Side-chain requirements of a nanobody against bacterial 6-carboxy-5,6,7,8-tetrahydropterin synthase

Target sequence: MKRLYTISTEVHFSASHSLRGYDGGCARVHGHNWVLRVYYEFTSLDSSGLTIDYGLLKEMVEKVIMPVFDHRHINDIEPFDRINPTSENIAAEIFRMCKENISFPNGELMVVELWETPTDMVRYSEEEE

Starting nanobody sequence: QLQLVESGGGLVQAGGSMRLSCAASGSVDGYVMGWHRQAPGKQRELVAAIQDGFTFYDDSVKGRFTISRDNTKNTVYLQMNSLKVEDTAVYYCARYDYSGGQNVKYWGQGTQVTVSS

The two are predicted to dock like this:
């Protein structure tokens, strides 16, 4: 039997954006309290029966995300100076940033969920070919 | 309850080396241990952490700093090589606790590291 353990943590940031080429409210600069949830899948436990400490994981994710997005206008942040900062594109970029900057020998980033509002979210994942 | 006491800080010239020690009043084995730092006017930031065989380093210190621990002495170390003026900060030892939802549970009092040019 193979056992898989999925661990998640949540990071909150406040940032503004606007969508280029769109009519309506989203074309104006507006801000959100974004909620990011990341999901890591682990294949083993350490000697104490833990995957990764929740607090440590949260700090690692915060170090990657907060300096880039928190209290920022996302349209000014590469690559969003060139592509529209939709929730979909922001989630994909966050996935890339976390995958490049956070590694575990027995764990892998599987999913990013990004909530633009308390009721609206995008779930982003990648499938290897 | 658990007490963490840092030592080994002080003044060092850029390019130099220094080792910080964190003596714990209880076990470090089986826990996540970390070093954070707070530079003047900045927020405290995670520098390095160790959980069992896993180690994490902030990008600004990778290749220069090494976290380790001696479980028999309940002591955690931070070896700092190739020090830069930007490494000047108060360094804090931390222990994370499995008790859910909380980041660092225990903090040390901090030790000052000053890197002069």
């Amino acid at each position: 039997m193979k056992r898989l353990y999925t661990i998640s943590t949540e990071v909150h940031f406040s940032a503004s954006h606007s969508l280029r080429g769109y009519d309506g409210g989203c074309a104006r600069v507006h801000g959100h309290n974004w909620v990011l949830r990341v999901y890591y899948e682990f294949t083993s436990l350490d000697s104490s029966g833990l995957t990764i400490d929740y607090g440590l994981l949260k700090e690692m994710v915060e170090k990657v995300i907060m300096p880039v997005f928190d209290h920022r206008h996302i349209n000014d942040i590469e690559p969003f100076d060139r592509i529209n900062p939709t929730s979909e594109n922001i989630a994909a970029e966050i996935f890339r940033m976390c995958k490049e900057n956070i590694s575990f020998p027995n764990g892998e980033l599987m999913v990013v969920e990004l909530w633009e509002t308390p009721t609206d979210m995008v779930r982003y994942s990648e499938e290897e070919e | 309850q658990l007490q963490l006491v840092e030592s080994g800080g002080g003044l060092v010239q850029a390019g130099g080396s220094m080792r910080l020690s964190c003596a714990a009043s209880g076990s470090v084995d089986g826990y996540v241990m970390g070093w954070h730092r707070q530079a003047p006017g900045k927020q405290r930031e995670l520098v390095a952490a160790i959980q069992d065989g896993f180690t994490f380093y902030d990008d600004s210190v990778k290749g220069r700093f090494t976290i380790s621990r001696d479980n028999t002495k309940n002591t955690v170390y931070l070896q700092m090589n190739s020090l830069k003026v930007e490494d000047t900060a108060v360094y804090y030892c931390a222990r994370y606790d499995y008790s859910g939802g909380q980041n660092v549970k225990y903090w040390g009092q901090g030790t000052q590291v000053t890197v002069s040019s």

The site on the target, 6-carboxy-5,6,7,8-tetrahydropterin synthase, comprises a loop from Asp46 to Asp53, the following helix bearing Gly55, Leu56, Glu59, Met60 and Lys63, and Phe104 in a neighbouring loop. The nanobody meets it with its three binding loops (CDR1 to CDR3) and part of its framework. Residues are numbered sequentially along each chain, without an antibody numbering scheme.

All structures and outcomes here come from a predictive model, and none is measured in an assay. Each candidate carries one or more swaps and is compared with the baseline, the best design so far, from which it is made.

(1) Swapping aspartate 58 to glutamate in CDR2 gives a large predicted loss. Asp58 lies against the target's Lys63 and forms a salt bridge with it, whereas the candidate cannot be placed on the target with confidence. Since the charge is preserved, the extra methylene may spoil the geometry of the pair.

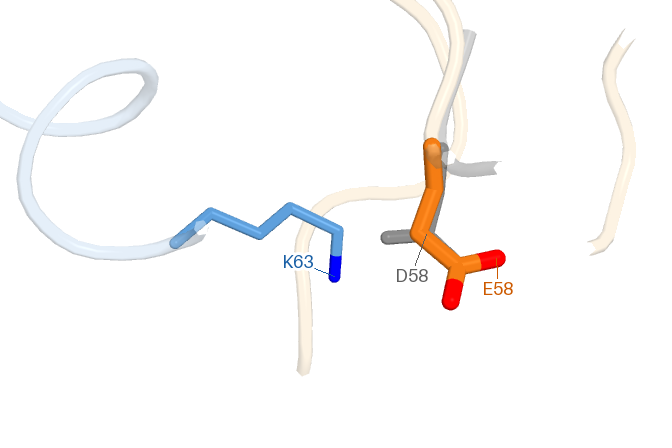
Aspartate 58 to glutamate beside target Lys63, with the old side chain in gray, the new one in orange and the target in blue. Each close-up shows one of several predicted models, with close polar atoms joined by dashes; the description keeps to bonds found in a majority of the models.

(2) With glutamine 51 to phenylalanine in CDR2 and asparagine 103 to serine in CDR3, the candidate ranks lower. Gln51 hydrogen-bonds to the target's Asp46 and to the backbone of Thr51 and Asp53 while resting on Ile52, and the binder's Asn103 sits against target Gly55. A phenyl ring cannot make those bonds, but no reliable complex emerges, and this candidate alone cannot separate the swaps.

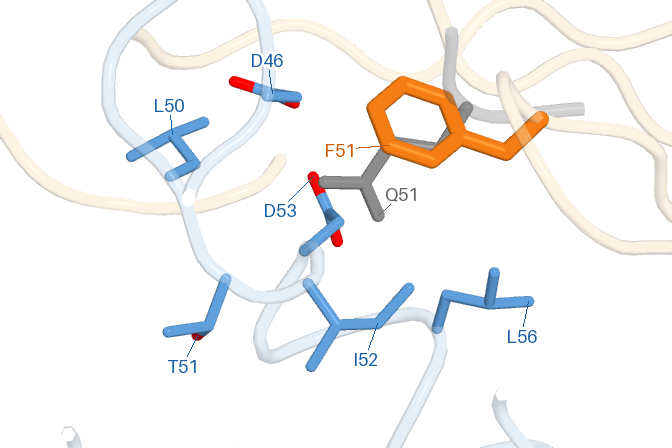
Glutamine 51 to phenylalanine among target Asp46, Thr51, Ile52 and Asp53.

(3) Glutamine 51 to tyrosine sharply reduces predicted binding. Tyrosine can hydrogen-bond, but its hydroxyl sits at the far end of a rigid ring, probably in a poor position to replace the amide's bonds to the target loop. The new contacts remain uncertain.

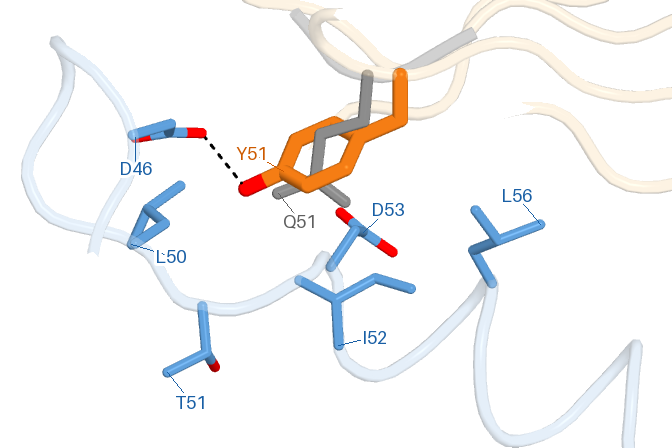
Glutamine 51 to tyrosine, with target Asp46, Leu50 to Asp53, and Leu56.

(4) Combining glutamine 51 to alanine with phenylalanine 56 to tryptophan, both in CDR2, makes the nanobody less likely to bind, by the model. Alanine lacks the amide that engages the target loop, and tryptophan enlarges a ring that lies on target Met60 and Lys63. Either could be responsible, as there is no dependable structure to inspect.

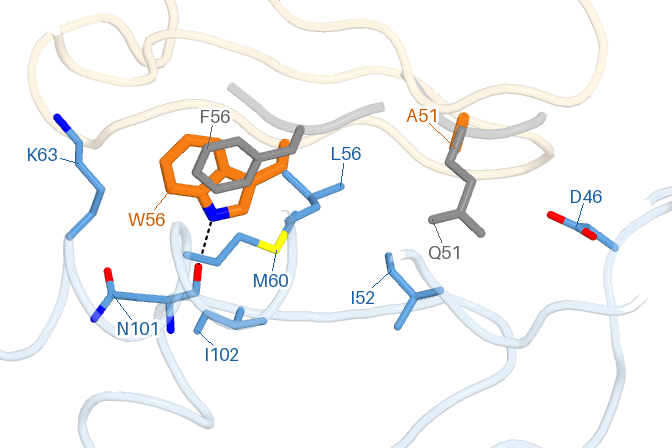
Glutamine 51 to alanine and phenylalanine 56 to tryptophan near target Asp46, Ile52, Met60 and Lys63.

(5) Glutamine 51 to phenylalanine on its own ranks far lower. The polar group that bonds to the target loop is gone, and the model settles on no clear arrangement. The loss exceeds that of candidate 2, which suggests that the binder's Ser103 offsets some of the damage there.

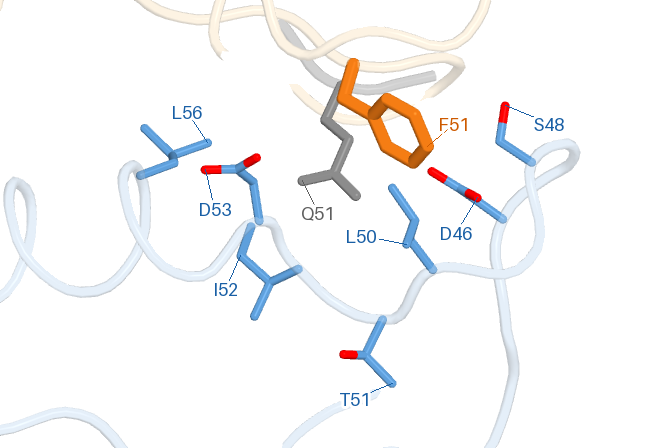
Glutamine 51 to phenylalanine, laid onto the earlier design's pose, with target Asp46, Thr51, Ile52 and Asp53.

(6) Asparagine 103 to aspartate in CDR3 brings a predicted gain. The new residue keeps the contact with target Gly55 and adds a hydrogen bond to its backbone, while framework His36 comes to rest against target Glu59. A carboxylate is a good acceptor for the exposed backbone NH groups near the start of a helix, which may outweigh repulsion from the target's nearby Asp53. This candidate becomes the baseline.

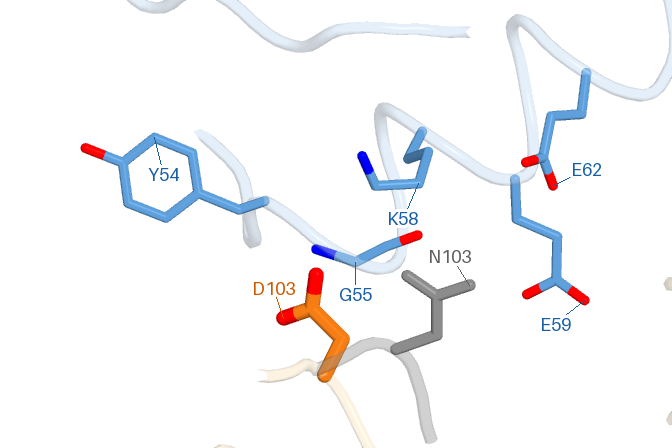
Asparagine 103 to aspartate beside target Tyr54, Gly55, Lys58 and Glu59.

(7) Predicted binding falls steeply on swapping valine 32 to isoleucine in CDR1. Val32 fits against the target's Asp53 and Leu56, and the isoleucine variant has no trustworthy placement. That one added carbon costs so much suggests there is little spare room here.

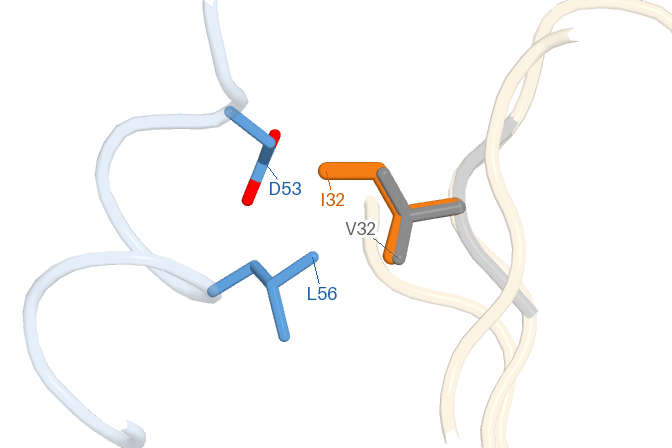
Valine 32 to isoleucine, superimposed on the earlier design's pose, with target Asp53 and Leu56.

(8) Aspartate 58 to glutamine leaves the nanobody much less likely to bind, by the model. A neutral amide cannot keep the salt bridge to target Lys63, and the complex is poorly defined. Taken with the glutamate result, this implies that the short reach of aspartate matters, perhaps along with its charge.

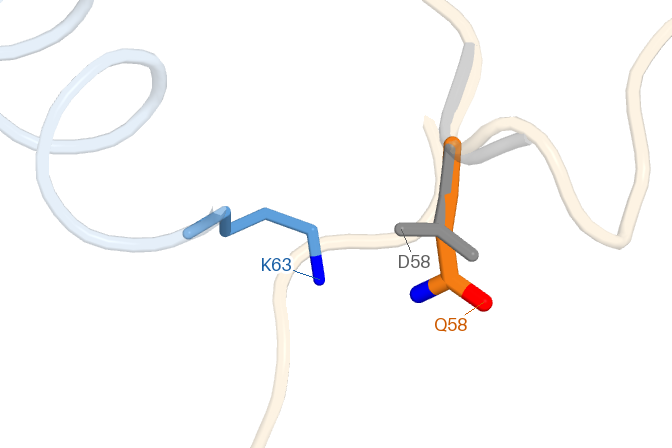
Aspartate 58 to glutamine, placed on the earlier design's pose, beside target Lys63.

(9) Aspartate 97 to glycine and serine 99 to glutamate, both in CDR3, together produce a large predicted loss. Neither original residue touches the target consistently, and the candidate's position is uncertain, so contacts do not explain the result. An altered loop shape is one possibility.

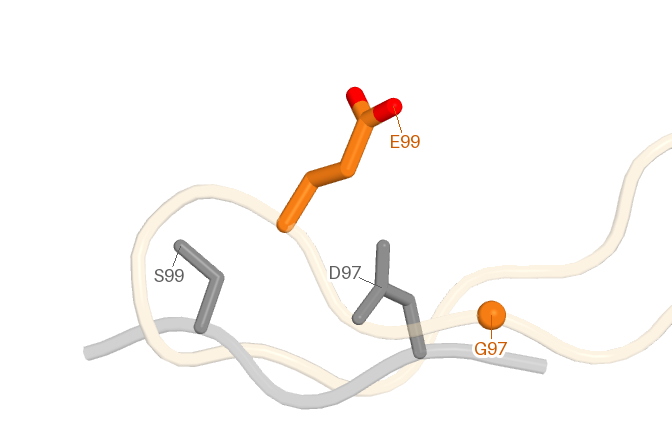
Aspartate 97 to glycine and serine 99 to glutamate, with no target residue near enough to draw.

(10) A candidate carrying glycine 30 to alanine, alanine 49 to threonine and tyrosine 96 to phenylalanine, one swap in each CDR, ranks far below the baseline. Beforehand, Gly30 grazes target Ser48, Ala49 meets target Leu56, and Tyr96 covers target Gly55, Leu56 and Glu59, hydrogen-bonding to the last. Added bulk at the small residues or removal of the tyrosine hydroxyl could each be costly, and no convincing structure is available to distinguish them.

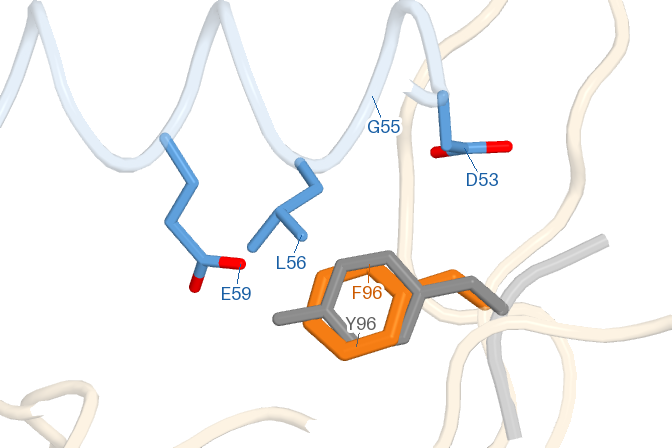
Tyrosine 96 to phenylalanine, laid onto the earlier design's pose, with target Asp53, Gly55, Leu56 and Glu59.

(11) When valine 32 to alanine accompanies aspartate 97 to glycine and serine 99 to glutamate, predicted binding is improved. Ala32 only brushes target Asp53 and Leu56, where valine presses on both. Around that aspartate, the binder's Gly97 makes light contact, Tyr96 gains packing and Gln51 loses it, while Glu99 has no steady partner. This candidate differs from candidate 9 only by Ala32, so the smaller residue accounts for the reversal in this background, plausibly by making room for CDR3. All three swaps enter the baseline.

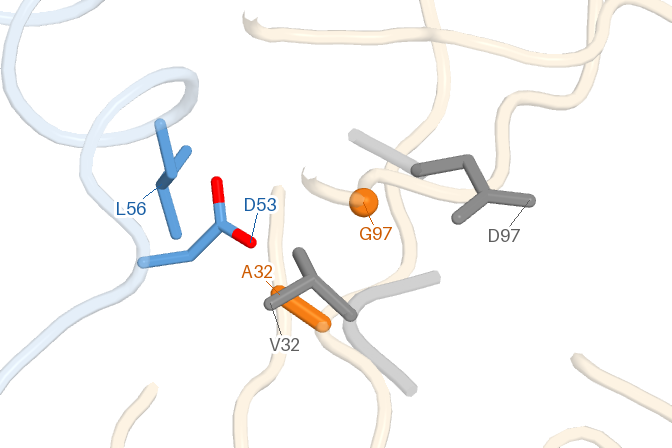
Valine 32 to alanine and aspartate 97 to glycine beside target Asp53 and Leu56.

(12) Phenylalanine 54 to valine with phenylalanine 56 to glutamate, both in CDR2, greatly reduces predicted binding. Phe54 occupies a hydrophobic patch formed by target Ile52, Met60 and Phe104, and Phe56 lies along target Met60 and Lys63. The new contacts are unresolved, but valine probably underfills the patch, and glutamate would put a charge against methionine.

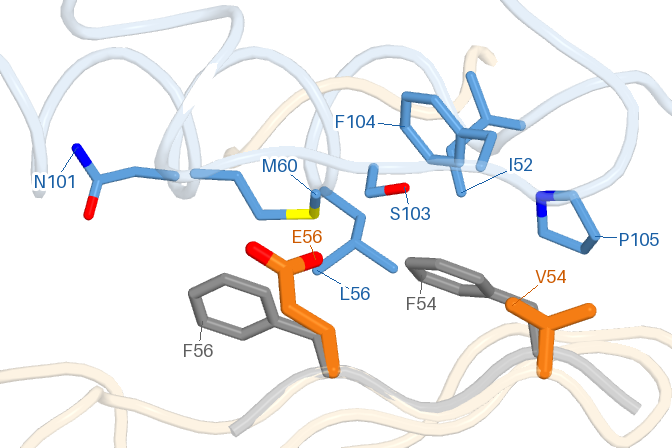
Phenylalanine 54 to valine and phenylalanine 56 to glutamate, overlaid on the earlier design's pose, with target Ile52, Leu56, Met60 and Phe104.

(13) Glycine 30 to leucine, glutamine 51 to tryptophan and phenylalanine 54 to leucine jointly cause a large predicted loss. In the baseline, Gly30 skims target Ser48 and Leu50, Gln51 bonds to target Asp46 and the Asp53 backbone, and Phe54 fills the hydrophobic patch. The candidate docks unreliably. Its result agrees with the other aromatic swaps at position 51, though any of the three changes may contribute.

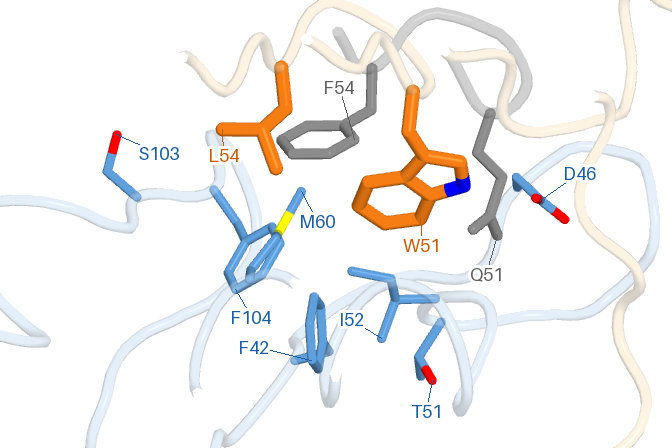
Glutamine 51 to tryptophan and phenylalanine 54 to leucine among target Asp46, Ile52, Met60 and Phe104.

(14) With glycine 53 to aspartate in CDR2 and aspartate 103 to serine in CDR3, the candidate ranks higher. The binder's new Asp53 has no lasting contact with the target. Ser103 stays against target Gly55, but gives up the bond to its backbone and the contact with Tyr54, and instead touches and hydrogen-bonds to target Glu59. The binder's Ala32, His36 and Leu46 gain packing on target Leu56, Glu59 and Met60 respectively, while His36 and Leu46 lose their hydrogen bonds and Tyr96 leaves target Asp53. Candidates 2 and 5 also hint that serine helps, although its effect is not isolated here. Both swaps are carried forward.

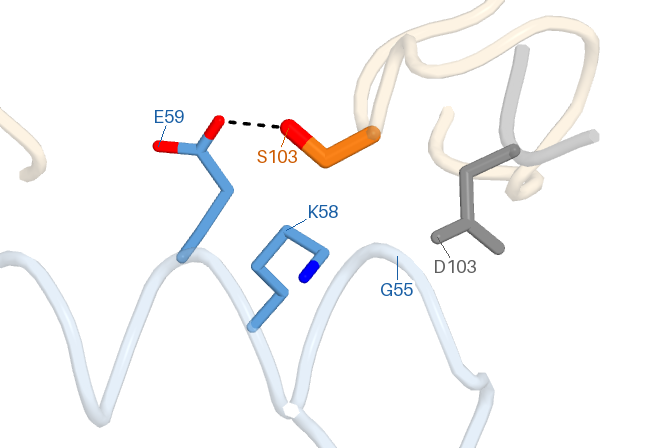
Aspartate 103 to serine, with the old binder laid onto the new pose, beside target Gly55, Lys58 and Glu59.

(15) Aspartate 52 to asparagine and phenylalanine 56 to leucine, both in CDR2, make binding far less likely, by the model. Asn52 replaces a like-charge approach to target Asp46 with a hydrogen bond, but loses the bond to the target's Ser47 backbone. The new leucine keeps contact with target Met60 and also reaches target Leu56. Elsewhere, Gly30 loses its backbone bond to target Ser48, and Leu46 and Phe54 part from target Met60, with Phe54 picking up target Pro105. These wider losses may outweigh the relief of charge repulsion.

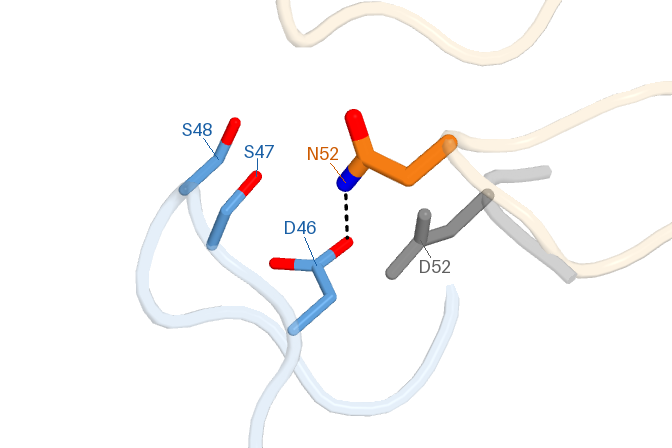
Aspartate 52 to asparagine beside target Asp46, Ser47 and Ser48.

(16) Glutamine 51 to leucine ranks far lower. Leucine merely leans on target Asp46, without glutamine's hydrogen bonds to that residue and the Asp53 backbone or its contact with Ile52. The binder also loses the Gly30 bond to target Ser48, the packing of Asp52 on target Asp46 and that of Phe54 on target Ile52. Because leucine is close to glutamine in size, the missing amide is the likeliest cause.

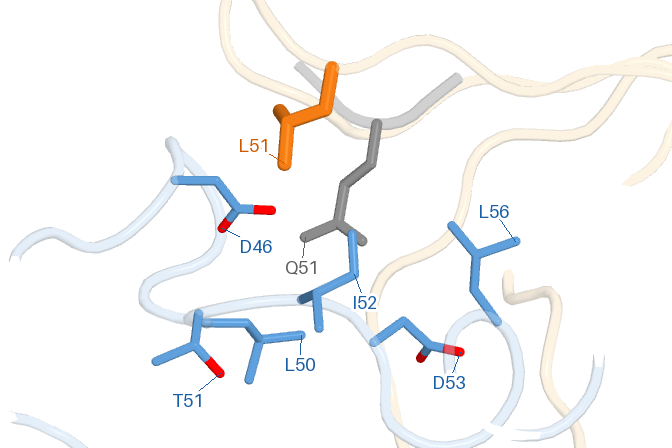
Glutamine 51 to leucine among target Asp46, Thr51, Ile52 and Asp53.

(17) Swapping aspartate 52 to serine and phenylalanine 56 to tyrosine in CDR2, along with valine 104 to threonine in CDR3, reduces predicted binding. Ser52 hardly reaches target Asp46 and lacks the bond to target Ser47, Tyr56 stays on target Met60, and Thr104 loses valine's faint contact with target Glu59. His36, Leu46 and Tyr96 recover the interactions lost in candidate 14, but Leu46 leaves target Met60, Tyr98 leaves target Lys58, and the Gly97 backbone no longer bonds to target Asp53. The loss cannot be assigned to a single swap.

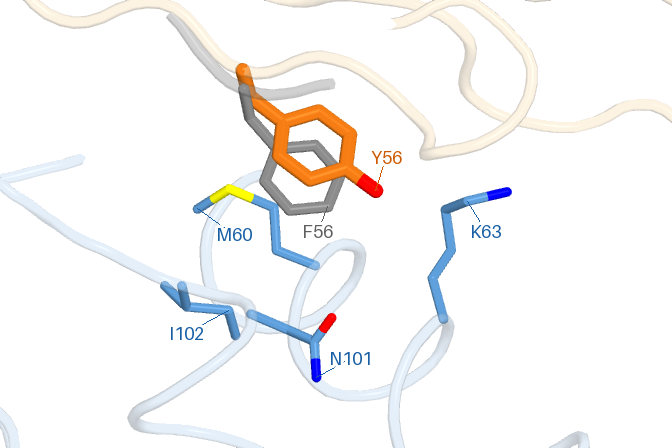
Phenylalanine 56 to tyrosine near target Met60, Lys63, Asn101 and Ile102.

The best design overall is candidate 14, which ranks far above the starting nanobody and has a confidently predicted interface. Relative to the start, it carries valine 32 to alanine, glycine 53 to aspartate, aspartate 97 to glycine, serine 99 to glutamate and asparagine 103 to serine.

Final nanobody sequence: QLQLVESGGGLVQAGGSMRLSCAASGSVDGYAMGWHRQAPGKQRELVAAIQDDFTFYDDSVKGRFTISRDNTKNTVYLQMNSLKVEDTAVYYCARYGYEGGQSVKYWGQGTQVTVSS

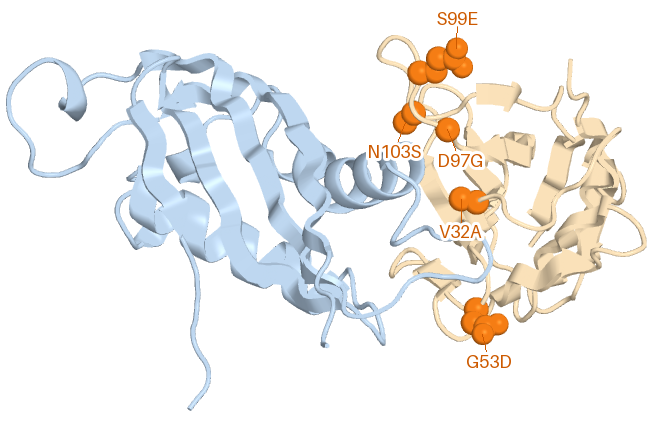
The whole final complex, with the target in pale blue, the binder in pale orange and the side chains that differ from the start as orange spheres.

The predictions favor a binder that offers polar groups to the target's loop and hydrophobic ones to the surface beside it. At the loop, the clearest preference is for Gln51, whose amide bonds to target Asp46 and the Asp53 backbone. It is supported by Asp52, bonded to the target's Ser47 backbone, and by the backbones of Gly30 and Gly97. On the hydrophobic surface, Phe54 covers target Ile52, Met60 and Phe104, with Phe56 and framework Leu46 joining it on the methionine. The evidence for Asp52 and the two rings is less direct, since they change only alongside other swaps.

Along the target helix, the model favors short side chains: Asp58 opposite target Lys63, which also pairs with framework Glu45, and Ala32 against target Asp53 and Leu56, at least when the binder carries Gly97 and Glu99. Position 103 suits a small hydrogen-bonding residue, either aspartate directed at the target's Gly55 backbone or serine at its Glu59, while the binder's Tyr96 and Tyr98 lie over the start of the helix. The changes to avoid, on these predictions, are aromatic or aliphatic residues at binder position 51, a longer side chain at 58, extra bulk at 32, and combinations that remove the rings at 54 or 56.